# Designing a minibinder for Enterocin A Immunity

Target, Enterocin A Immunity: MGIQNEICTDLLDELNIVKDSDETIMTLKVKNAINEIINRRSYPSHFTNDDIERDLKKLYSNIHDLALYDYNQIGAEGQTSHSSNGTSRTWKDREDCLKGVFAWAGF

Starting binder: SEALAAAEKFLRNSERLFAWQRRMVEHAKGDEARKKHLKAMVEAAKKRQVEGFREKFEKKLSKKTVDEMVKQLEKGFDEILEEAAQ

Predicted structure:
Amino acid sequence: MGIQNEICTDLLDELNIVKDSDETIMTLKVKNAINEIINRRSYPSHFTNDDIERDLKKLYSNIHDLALYDYNQIGAEGQTSHSSNGTSRTWKDREDCLKGVFAWAGF
Amino acid sequence: SEALAAAEKFLRNSERLFAWQRRMVEHAKGDEARKKHLKAMVEAAKKRQVEGFREKFEKKLSKKTVDEMVKQLEKGFDEILEEAAQ
């Protein structure tokens, strides 16, 4: 998917990532961010991959910021250990990345 | 040199990361749990960026140059950590 490669390339440059193992981690964070956004969008079953990618390009900043947040959270997970079900205040920063990402409302 | 130009680019890219972190610090004002988590995130990022810089450039630039540029990188992160502590 072209948007996945674009965002991953941008984040690798922004964060000065050079190690192969760290590049692999960033690729996973971008892929997971895309999958989470696809789940939230609940695209109609008639959407082609091209239809989905066209919409995802409009959501570049949401995908970028979500992957950026998840990558930068590595090594800081112990500071959120008080959360029991994902409603903690620390999870709120992550939800800000998904602002405006609602289920598809059209045909 | 090409190595020095790449090291300078590394430091320039870090300014974008600092801007992002400062926006998160601003959003965390008045929320101690968010500030504590954010401080941990910035500490982890500092470690990754410093280690990455040394790994890439320690064999390509003089020790003096590397140490000076690392000090500049650390200062950027440390300023954000101070802001997050307020």

Every structure and binding effect described here is computed, and none has been measured.

## 1. R34N/E51D

How does the starting binder respond to R34N/E51D?

Prediction: The calculation favors this mutant, and both swaps are kept. In binder helix 2, R34 forms salt bridges with target D93 and D96, whereas N34 only grazes target R89 and T90. Binder H27 gains a hydrogen bond to target D93, which may partly compensate. Position 51 has no stable target contact either way, but the swaps are not tested separately here.

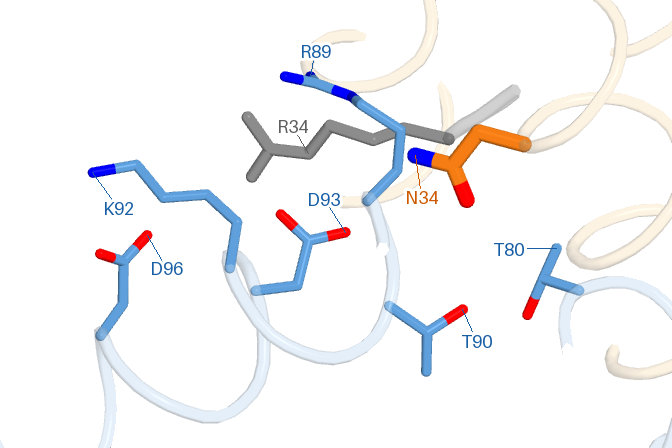
R34N near target R89, T90, D93 and D96, with the old side chain gray, the new one orange and target residues blue. Only one of the repeated predictions is pictured each time, with dashes for its possible hydrogen bonds; the discussion ignores those that don't recur across predictions.

## 2. Q49R/E55Y

What happens with Q49R/E55Y in binder helix 2?

Prediction: The pair is strongly disfavored against the best design so far, and no reliable binding pose emerges. Binder Q49 normally hydrogen-bonds to target N16 and the L15 backbone, while binder E55 rests against target K19. Disturbing either site could be responsible.

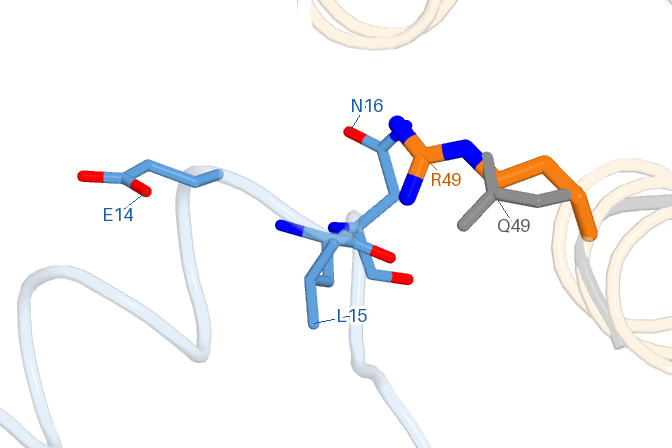
Q49R, overlaid on the earlier design's pose, beside target E14, L15 and N16.

## 3. S14E

How does S14E in binder helix 1 fare?

Prediction: It is strongly disfavored, and the binder can no longer be placed with confidence. Serine only brushes target N16, but a longer, charged side chain may be hard to accommodate there.

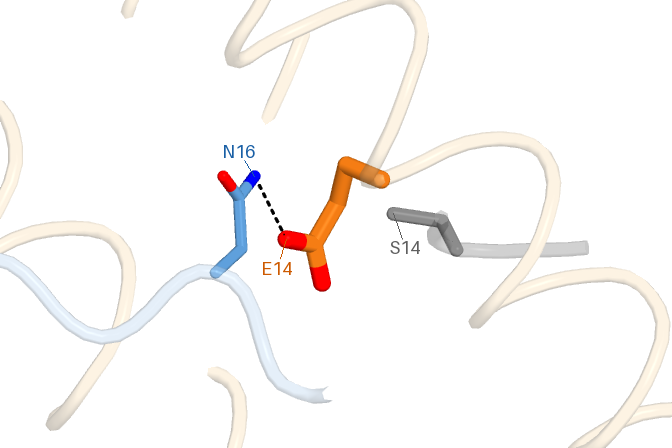
S14E beside target N16.

## 4. E26R

What does the charge reversal E26R do in binder helix 1?

Prediction: This swap is favored and carried forward. Neither side chain holds a lasting contact with the target, so direct contacts do not explain the gain. Elsewhere, binder H37 adds hydrogen bonds to target Y69 and W91 and settles against Q73, suggesting an indirect effect.

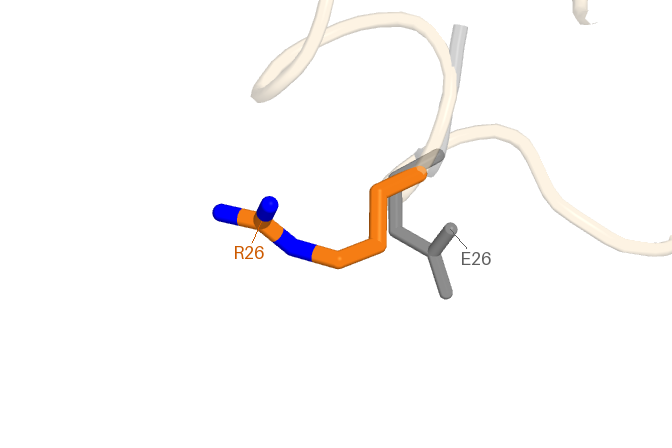
E26R, with no target residue close enough to be drawn.

## 5. N34R

What follows when N34R restores the original arginine in binder helix 2?

Prediction: The calculation disfavors the reversal, so N34 stays. Asparagine lies against target W91; arginine instead meets target R89 and forms a salt bridge with D93. Binder D31 also pairs with target R89, but binder H37 loses its hydrogen bonds to target Y69 and W91. The added charge pairs seem to be worth less than the arrangement they displace.

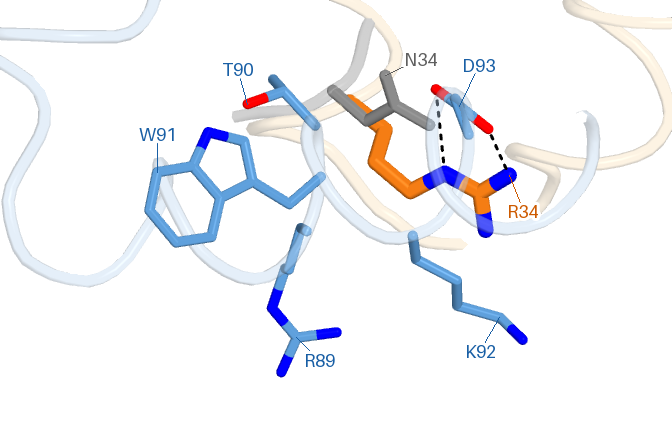
N34R near target R89, W91 and D93.

## 6. N34D/K36L/H37L

What is the effect of N34D/K36L/H37L in binder helix 2?

Prediction: The mutant is strongly disfavored and has no dependable pose. Leucine cannot reproduce the hydrogen bonds from binder H37 to target Y69, Q73 and W91. Binder N34, which touches target W91, becomes an acid that target D93 might repel, while binder K36 has no regular contact to lose. No single swap can be blamed.

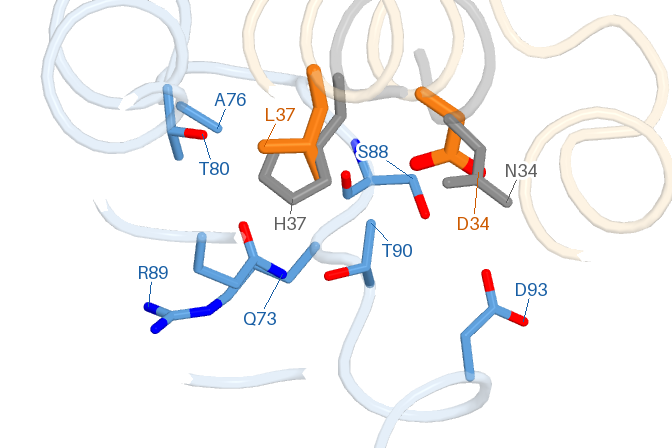
H37L and N34D near target Q73, A76, R89 and D93.

## 7. R48Y

How does the calculation treat R48Y in binder helix 2?

Prediction: It strongly disfavors the swap and leaves the pose uncertain. Binder R48 lies along target Y71 and hydrogen-bonds to the backbone of target I74. A rigid ring probably cannot match arginine's combination of a flexible stem and a hydrogen-donating tip.

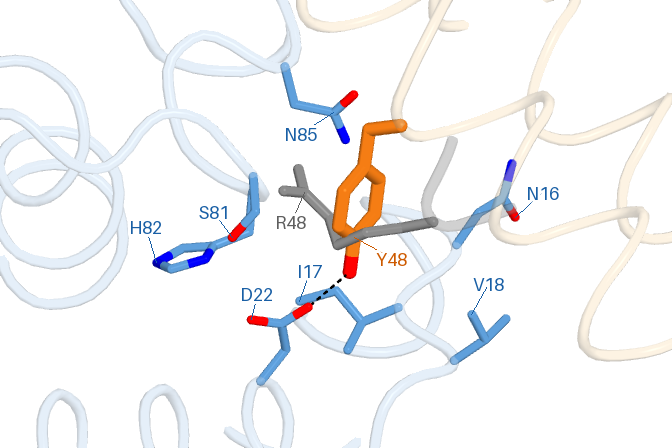
R48Y with target N16, I17, V18, D22 and H82.

## 8. L17V/N34G

What comes of shortening a side chain in each of binder helices 1 and 2 with L17V/N34G?

Prediction: This pair is strongly disfavored, and the binder shifts on the target. Valine still touches target L15, as leucine does, but glycine gives up the contact with target W91. Binder H37 and M41 also lose interactions with target Y69. Either smaller residue could unsettle the fit.

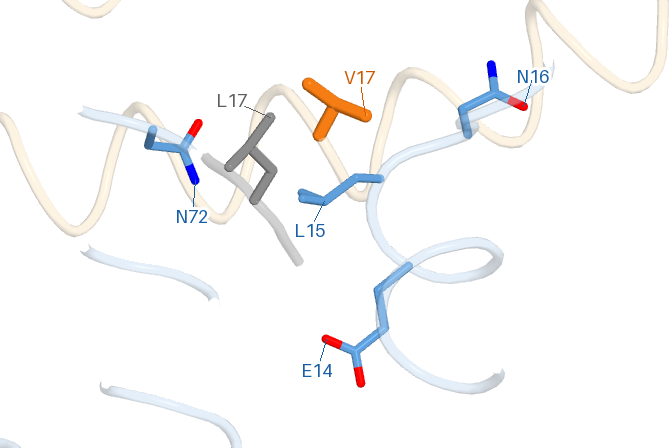
L17V near target E14, L15, N16 and N72.

## 9. F10Y/S14T/H27K

How does F10Y/S14T/H27K in binder helix 1 compare with the best design so far?

Prediction: The calculation favors it, and all three swaps are kept. Binder H27 touches target K92 and hydrogen-bonds to D93; lysine instead forms salt bridges with target D93 and D96. Binder Y10 preserves phenylalanine's packing and backbone hydrogen bond with target N16, which binder T14, like serine, only skims. Charge pairing is a plausible source of the gain, though no mutant isolates it.

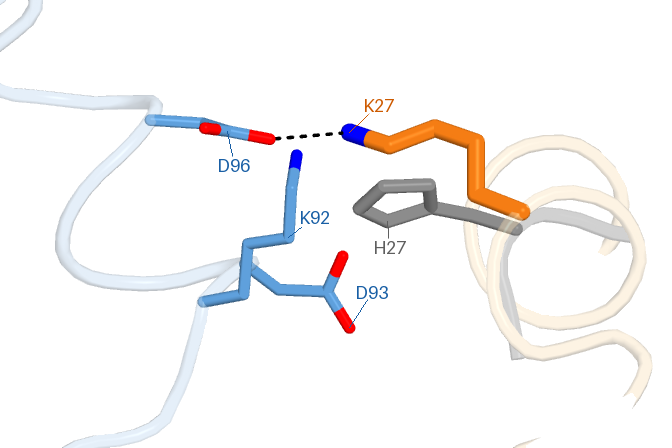
H27K beside target K92, D93 and D96.

## 10. Y10F/K27S/H37N

What does Y10F/K27S/H37N do across binder helices 1 and 2?

Prediction: The combination is strongly disfavored. Serine drops the salt bridges to target D93 and D96. Binder N37 retains hydrogen bonds to target Y69 and Q73 but not to W91. Binder F10 keeps its contacts with target N16, while binder Q49 loses its hydrogen bonds to target L15 and N16. Several polar losses may add up.

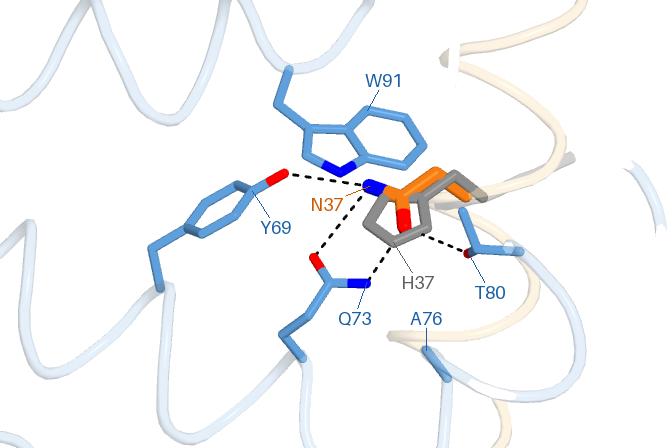
H37N among target Y69, Q73 and W91.

## 11. K9A/A33G

What happens with K9A/A33G, in binder helices 1 and 2 respectively?

Prediction: The calculation strongly disfavors this mutant. K9A removes a salt bridge to target D13, and A33G removes faint contacts with target R89 and W91. The binder also loses the K27 salt bridge to target D93 and the H37 hydrogen bond to target Y69. The missing charge or a helix loosened by glycine could contribute.

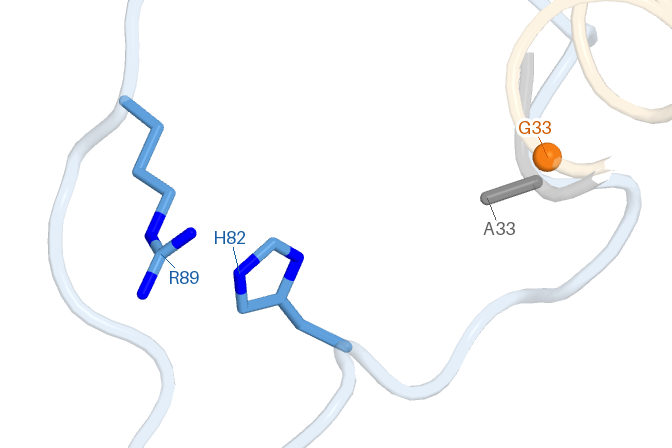
A33G near target H82 and R89.

## 12. Y10H/L17E

How does binder helix 1 take Y10H/L17E?

Prediction: These swaps are strongly disfavored, with no convincing pose. Beforehand, binder Y10 sits against target N16 and binder L17 against target L15. Putting a charge into that leucine pairing is probably costly, although the histidine may contribute too.

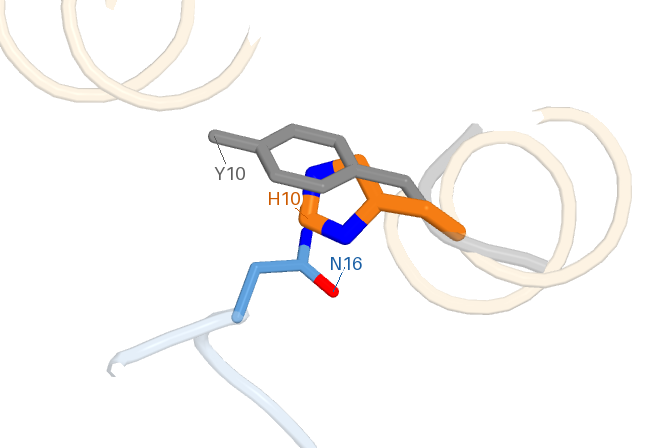
Y10H, overlaid on the earlier design's pose, beside target N16.

## 13. Y10F/L38A

What is the outcome of Y10F/L38A in binder helices 1 and 2?

Prediction: The mutant is strongly disfavored. Binder F10 maintains the contacts with target N16, and L38A removes only a glancing touch on target D93. However, binder K27 and N34 lose their polar links to target D93, and binder H37 its hydrogen bond to target Y69. L38 may support these neighbors, though its effect is not separated from that of Y10F.

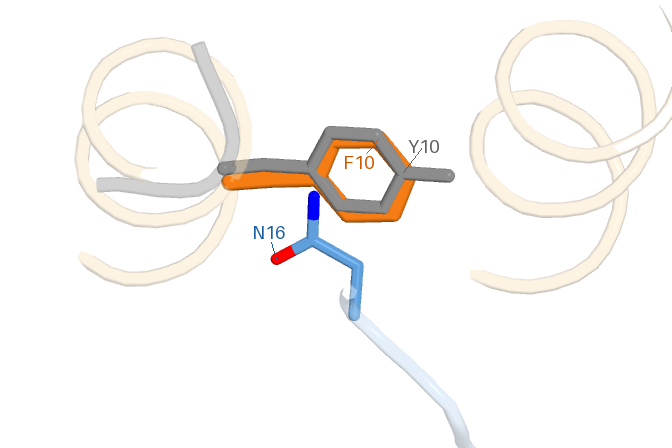
Y10F beside target N16.

## 14. M41V/R48E

How does M41V/R48E in binder helix 2 fare?

Prediction: The calculation strongly disfavors the pair and finds no trustworthy pose. Binder M41 spans target Y69, N72 and Q73, which a short, branched valine may not reach. Glutamate replaces the arginine lying on target Y71 and cannot donate its hydrogen bond to the target I74 backbone. Either change could matter.

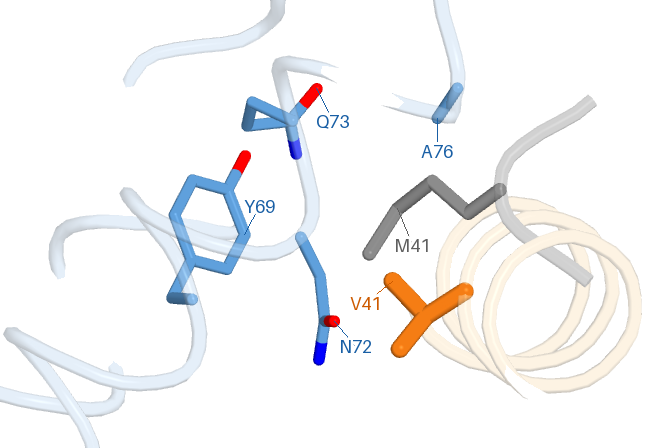
M41V among target Y69, N72, Q73 and A76.

## 15. R48F

What does R48F do in binder helix 2?

Prediction: It is strongly disfavored, and the pose moves. Phenylalanine meets target I17 and D22 in place of Y71 and I74. Binder K27 loses its salt bridge to target D93, and binder H37 its hydrogen bond to target Q73. Together with R48Y, this suggests that arginine helps position the binder.

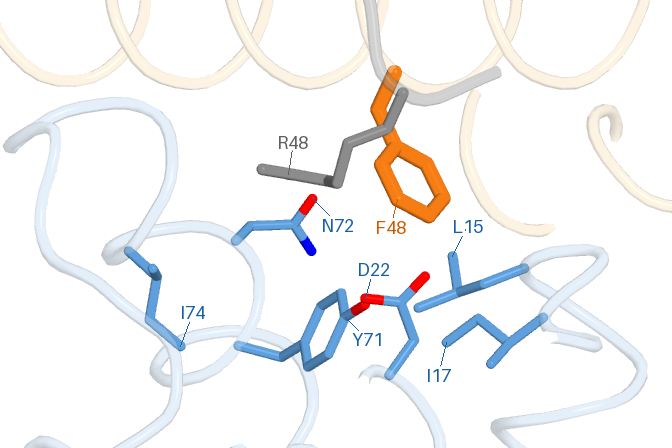
R48F with target I17, D22, Y71 and I74.

## 16. L17E/E55R

What follows from L17E/E55R in binder helices 1 and 2?

Prediction: This mutant is strongly disfavored, and its placement is unresolved. Glutamate again replaces the leucine facing target L15, while arginine puts a positive charge where binder E55 meets target K19. Both look like chemical mismatches, but their shares are unknown.

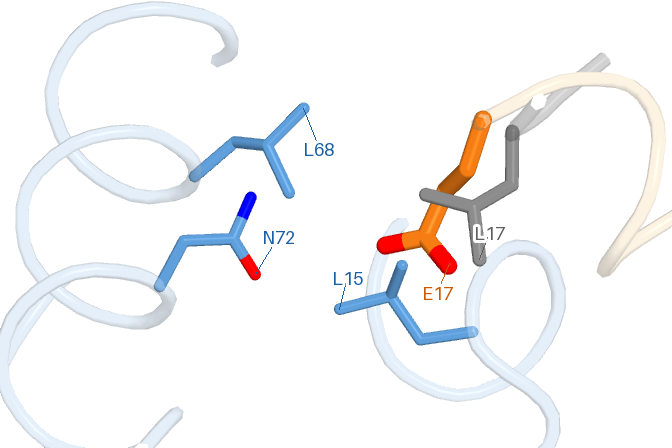
L17E near target L15, L68 and N72.

## 17. K27R/A45S

What is the effect of K27R/A45S in binder helices 1 and 2?

Prediction: The result is about neutral, so neither swap is kept. Arginine preserves lysine's salt bridges to target D93 and D96 and adds a backbone hydrogen bond with target K92. Binder S45, like alanine, only brushes target N72. Either positive side chain appears to suit the acidic patch.

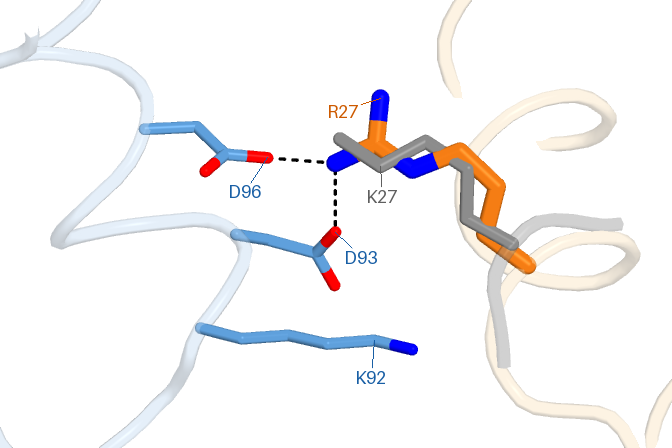
K27R beside target K92, D93 and D96.

## 18. T14H

How does the binder respond to T14H in helix 1?

Prediction: The calculation strongly disfavors the swap and yields no reliable pose. Threonine makes only slight contact with target N16. Since serine and threonine are accommodated while glutamate and histidine are not, space here may be limited.

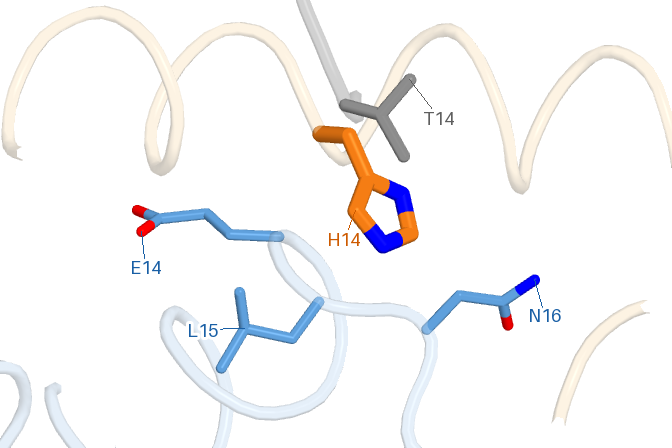
T14H near target E14, L15 and N16.

## What the target wants from a binder

The best design overall is mutant 9, which carries F10Y/S14T/E26R/H27K/R34N/E51D. It is strongly favored over the start, and its interface is predicted with confidence.

Final binder: SEALAAAEKYLRNTERLFAWQRRMVRKAKGDEANKKHLKAMVEAAKKRQVDGFREKFEKKLSKKTVDEMVKQLEKGFDEILEEAAQ

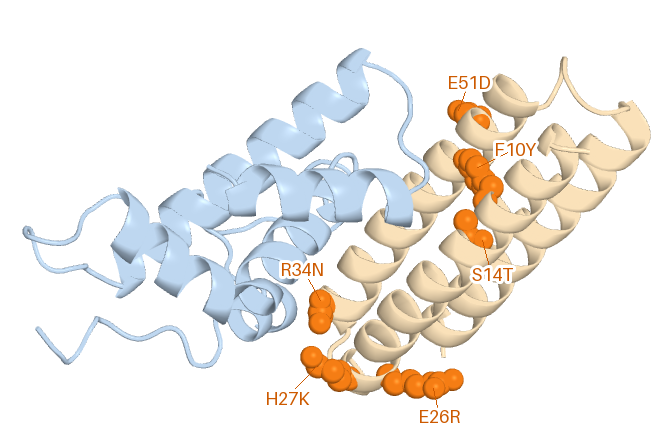
The final complex, with the target pale blue, the binder pale orange and side chains that differ from the start as orange spheres.

The predictions favor a nonpolar center: binder L17 against target L15, with binder W20, M24 and M41 gathered around target Y69. W20 and M24 are never swapped, so their roles rest on modelled contacts alone.

Around this center, the favored designs use specific polar partners. Binder K9 pairs with target D13, and lysine or arginine at binder position 27 with target D93 and D96. Binder Y10, N13 and Q49 engage target N16, while binder H37 hydrogen-bonds to target Y69, Q73 and W91. The evidence for these comes from contacts and combined swaps. Single swaps give clearer support to binder R48 beside target Y71 and I74, to asparagine over arginine at binder position 34, and to arginine over glutamate at 26.

The predictions argue against aromatic rings at binder position 48, larger side chains at 14 and, less directly, an acid at 17 or trimming the side chains at 33, 34 and 38. Even a position with little target contact may have little freedom to change.